User: An arginine on a strand of my target, a Knr4/Smi1-like domain-containing protein, meets both chains of an antibody Fv.

Target: MKTLGLLTEKEWPHGFRYPRQFNRIVELRLIELEPWYFLKGQPLREAMAGLTERYPARQLVPFARRQDNDDVACWDVGKGDEVFVIHDFASPGWEQRAQFASFYDWLRRAVEDFIEFDS

Starting Fv: VH: EVQLVESGGGLVQPGRSLRLSCTASGFKLKRYEMSWVRQAPGKGLEWVAEILTKSYKYHTEYAESVKGRFTISRDDSKSIVYLQMNSLRTEDTALYYCTRPPPLHEGEYVPPEFNDAVWGKGTTVTVSS VL: DIQMTQSPSSVSASVGDRVTITCRASQSSSIEVNWYQQKPGKAPKLLIYATSNLQSGVPSRFSGSGSGTDFTLTISSLQPEDFASYFCQQGGSFHFTFGGGTKVEME

What surrounds that arginine?

Expert: Numbering sequentially along each chain, it is target R97, which forms salt bridges with VH E33 and E50 and a hydrogen bond with VL S93. All structures and binding outcomes here are predictions, with no measurements behind them.

User: Does the VH L104S, VL F96A design hold the target more tightly?

Expert: Seemingly not; its predicted grip loosens greatly. VH L104 in CDR-H3 rests against target F89 and hydrogen-bonds through its backbone to target D70, while VL F96 has no steady target contact. The edited Fv cannot be placed confidently. Serine may sacrifice hydrophobic packing, but either edit could be responsible.

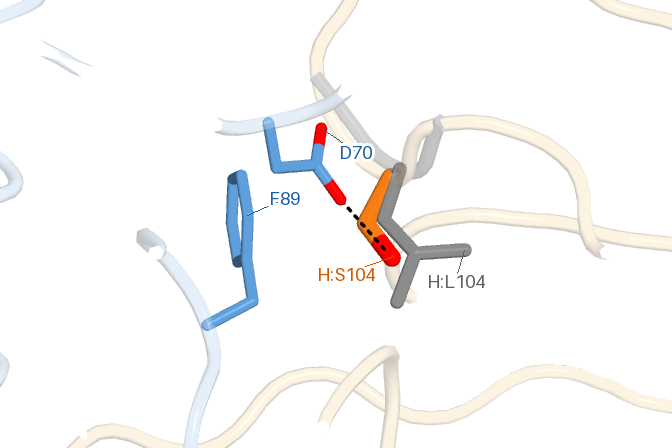
VH L104S near target D70 and F89, with the old side chain gray, the new one orange and target residues blue. Throughout, dashed lines are the polar contacts of just the one model drawn; the text counts only contacts that most of the models share.

User: Is binding impaired by VH L52Q with S55D?

Expert: Yes, severely in the prediction, and no reliable pose emerges. In the starting CDR-H2, L52 lies against target R97 and S55 hydrogen-bonds to target D113. Aspartate may repel D113, and glutamine may pack less well. The start remains the best design so far.

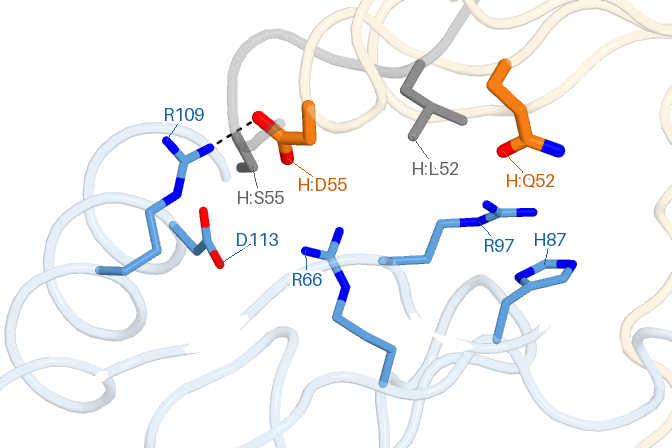
VH L52Q and S55D near target R97, R109 and D113.

User: How do VH P103Q and VL E32Y change affinity?

Expert: They are predicted to raise it, and both carry forward. Where proline only touches target N69, glutamine hydrogen-bonds to the backbone of target Q67 and N69. In CDR-L1, tyrosine trades a salt bridge with target R54 for a hydrogen bond to target E53, still lying against target R54 and F89. Either could supply the gain.

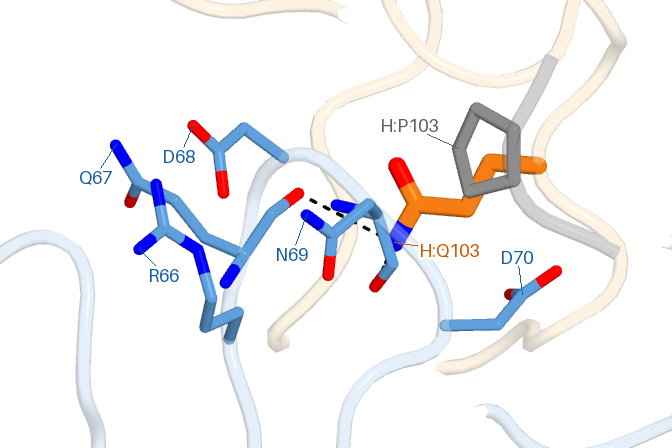
VH P103Q beside target Q67, D68 and N69.

User: Does adding VH Q103V and VL F96Y tighten the hold?

Expert: Seemingly yes, as modelled, making this the best design so far. Valine gives up glutamine's hydrogen bonds but still contacts target D68 and N69, so those bonds appear dispensable. VL Y96, like the phenylalanine, makes no steady target contact. The contacts don't clearly explain the gain.

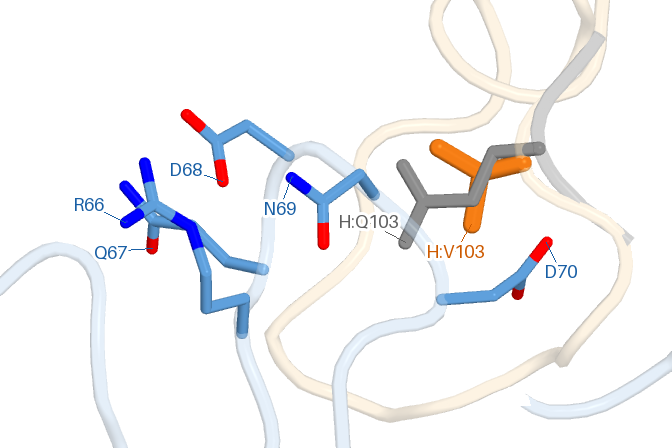
VH Q103V beside target D68 and N69.

User: Is binding impaired by VH E106A with VL G92Y?

Expert: No, predicted binding is preserved, though neither edit is kept. VH position 106 has no lasting target contact either way. In CDR-L3, tyrosine replaces glycine's backbone hydrogen bond to target F89 with a bond to target D70 and packing against target H87 and F89. Contacts lost by VH H105 and F114 may offset this.

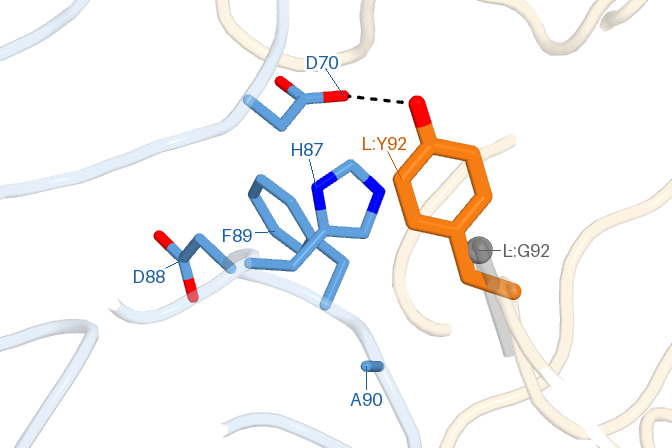
VL G92Y near target D70, H87 and F89.

User: How do VH V103Y and VL F94Y change affinity?

Expert: They are expected to lower it sharply, leaving no dependable pose. Beforehand, VH V103 sits against target D68 and N69, and VL F94 against target W94. Tyrosine may be too bulky where proline, glutamine and valine fit, but the VL edit could equally be at fault.

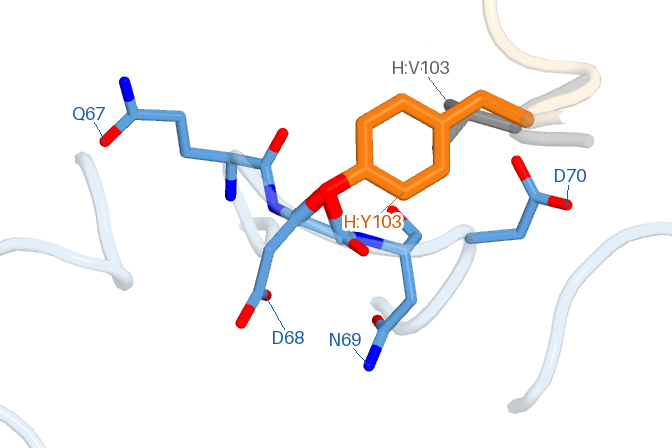
VH V103Y beside target D68 and N69.

User: Does the VH S55R, Y56W design hold on more tightly?

Expert: Seemingly not; its computed grip loosens. Arginine turns serine's hydrogen bond with target D113 into a salt bridge, but approaches the positive target R66 and R109. Tryptophan still covers target R97 and A98, yet loses tyrosine's hydrogen bond to target D71. The bridge from VH E50 to target R97 also disappears.

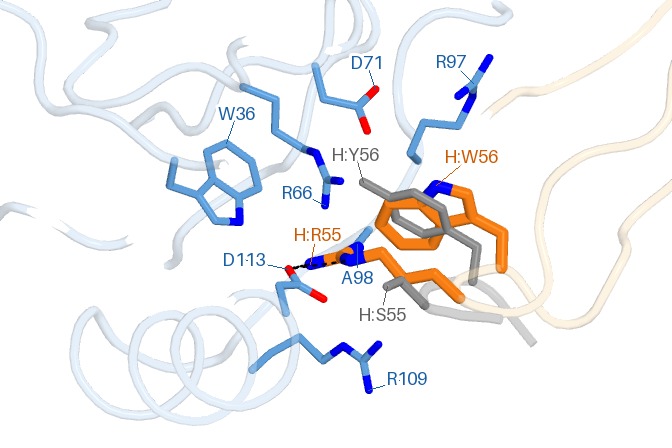
VH S55R and Y56W among target R66, D71, R97, R109 and D113.

User: Is binding impaired by VH R31H with VL F94Y?

Expert: Yes, predicted binding suffers greatly. Histidine in CDR-H1 keeps arginine's contacts with target F117, and tyrosine still meets target W94, so local contacts don't explain it. Elsewhere, VH E50 loses target R97 and VH E33 nears the likewise negative target D71, suggesting an unfavorable shift.

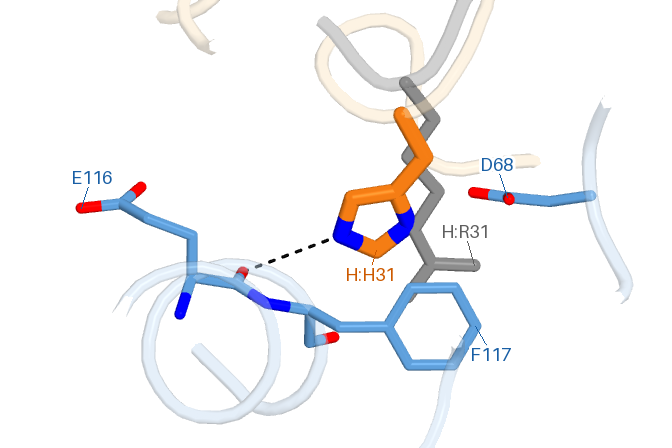
VH R31H near target D68, E116 and F117.

User: How do VH Y56V and H105M change affinity?

Expert: Predicted affinity falls steeply, and the pose becomes uncertain. VH Y56 hydrogen-bonds to target D71, and VH H105 to target Y37 and D70. Neither replacement side chain can reproduce those bonds, a plausible cause, though their effects cannot be separated.

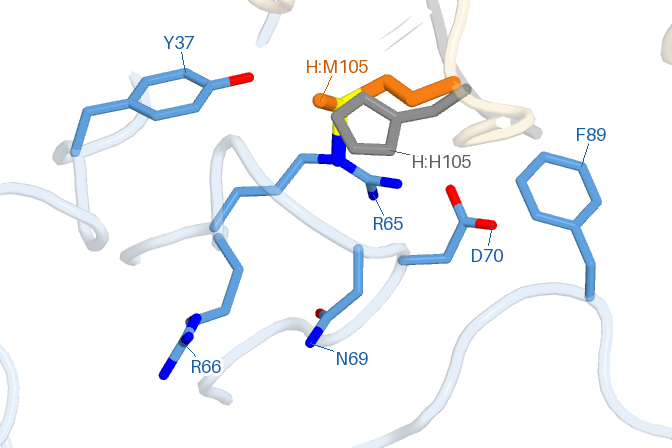
VH H105M among target Y37, R65, D70 and F89.

User: Does the VH Y109R, F114R design grip more tightly?

Expert: Seemingly yes, by prediction, and it becomes the best design so far. VH R109 keeps tyrosine's contact with target Y37 and adds a salt bridge to target E32. VH R114 only grazes the target, whereas phenylalanine leans on target Q67 and D68. The new charge pair is an appealing explanation, but is not isolated.

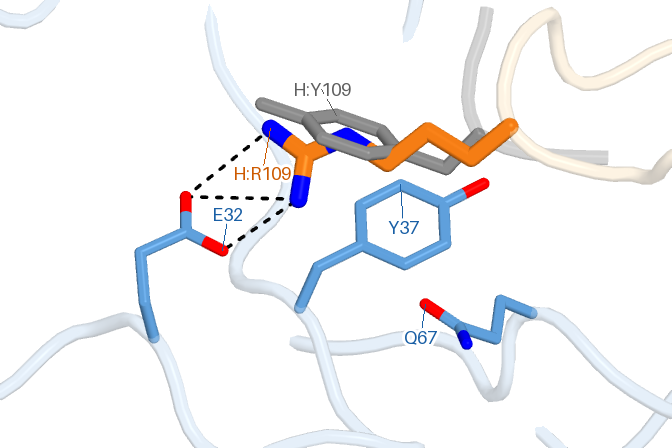
VH Y109R near target E32 and Y37.

User: On this background, is binding impaired by VH E106A with VL G92Y?

Expert: No, computed binding is again preserved, and neither carries forward. VH position 106 remains without a steady partner. Glycine only brushes the target, while tyrosine hydrogen-bonds to target D70 and lies against target H87 and F89. Extra contact need not bring improvement.

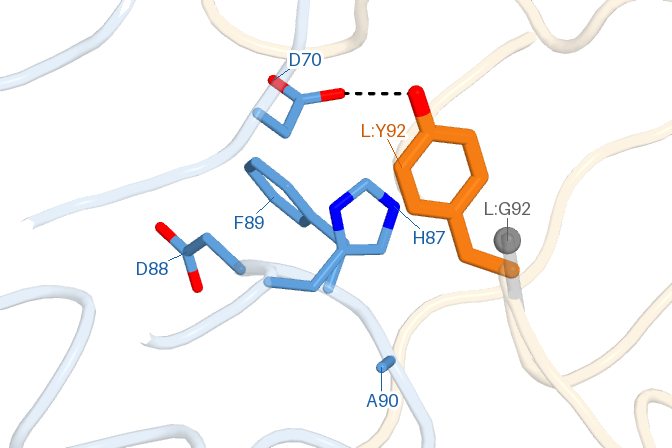
VL G92Y beside target D70, H87 and F89.

User: How does pairing VH R31H with VL G92Y change affinity?

Expert: Predicted affinity stays about the same, so the best design so far stands. Tyrosine makes the same new contacts, while histidine touches target F117 without arginine's hydrogen bond to its backbone. This tolerance casts suspicion on VL F94Y in the earlier pairing, although the backgrounds differ.

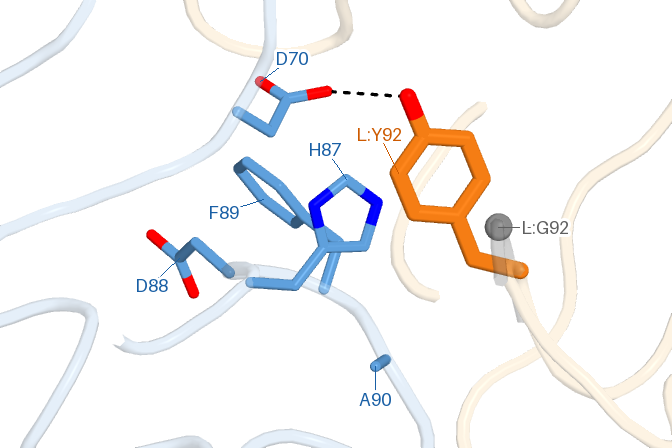
VL G92Y with target D70, H87, F89 and A90.

User: Does the VH L52F, VL G91I design hold on more tightly?

Expert: Seemingly not; its modelled grip is far looser. Phenylalanine meets target R97 as leucine does, and isoleucine, like glycine, skims target F89. However, VH E50 again loses target R97, and VH E33 approaches target D71. Added bulk at either position may disturb these charges.

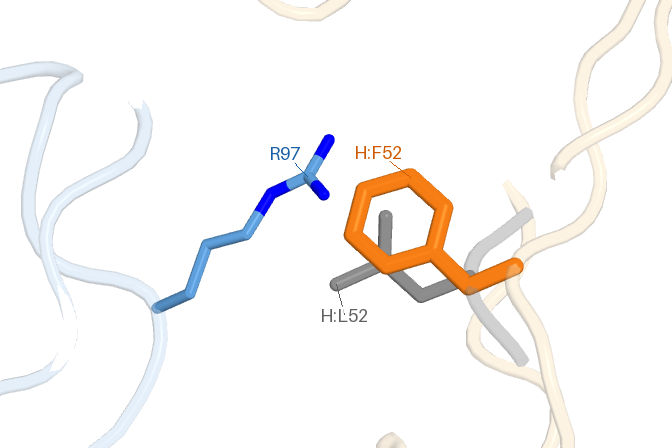
VH L52F beside target R97.

User: Is binding impaired by VH R109Y with V110G?

Expert: Yes, heavily, according to the prediction. Restoring tyrosine keeps the contact with target Y37 but removes the salt bridge to target E32. VH position 110 hardly reaches target Q67 either way, though glycine may loosen CDR-H3. Earlier designs accommodate this tyrosine, so the lost bridge may be only part of the cause.

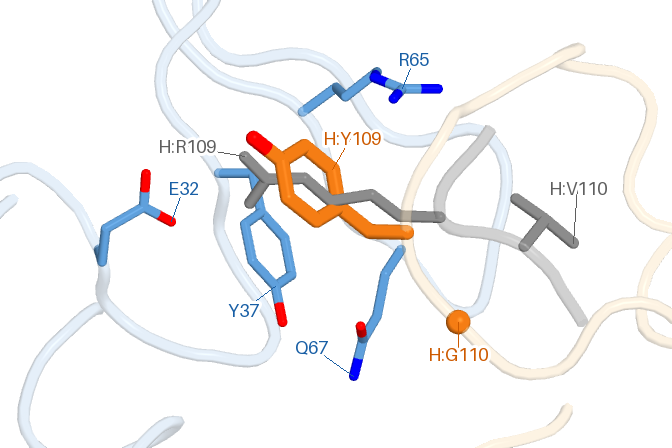
VH R109Y and V110G near target E32, Y37 and Q67.

User: Which design is best overall?

Expert: The one carrying VH P103V, Y109R and F114R with VL E32Y and F96Y. It is predicted to bind far better than the start, with a confidently modelled interface.

Final Fv: VH: EVQLVESGGGLVQPGRSLRLSCTASGFKLKRYEMSWVRQAPGKGLEWVAEILTKSYKYHTEYAESVKGRFTISRDDSKSIVYLQMNSLRTEDTALYYCTRPPVLHEGERVPPERNDAVWGKGTTVTVSS VL: DIQMTQSPSSVSASVGDRVTITCRASQSSSIYVNWYQQKPGKAPKLLIYATSNLQSGVPSRFSGSGSGTDFTLTISSLQPEDFASYFCQQGGSFHYTFGGGTKVEME

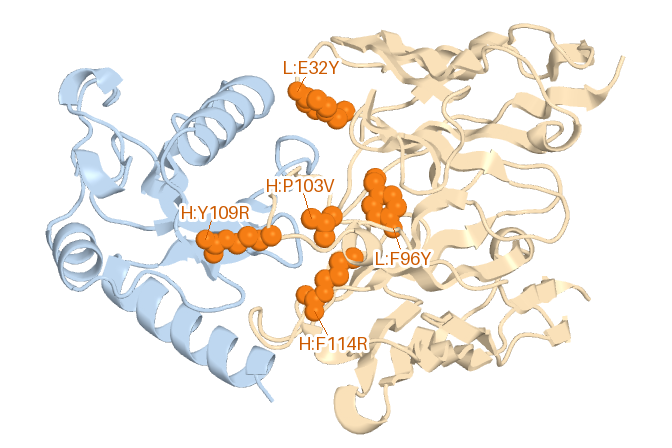
The final complex, with the target pale blue, the binder pale orange and side chains differing from the start as orange spheres.

User: What does this target want from a binder?

Expert: The predictions favor acidic VH E33 and E50 around target R97, with leucine at VH 52, small polar serine at VH 55 and tyrosine at VH 56 bonding to target D71. In CDR-H3, they favor compact V103, hydrophobic L104 and hydrogen-bonding H105 along target N69 and D70, plus VH R109 facing target E32. Aromatic VL Y32 and F94 cover target F89 and W94, respectively.

They disfavor designs that put charge at VH 55, strip hydrogen-bonding groups from VH 56 and 105, carry VL F94Y, or break the bridge between VH E50 and target R97. Because the edits come in pairs, each single-position preference remains an inference.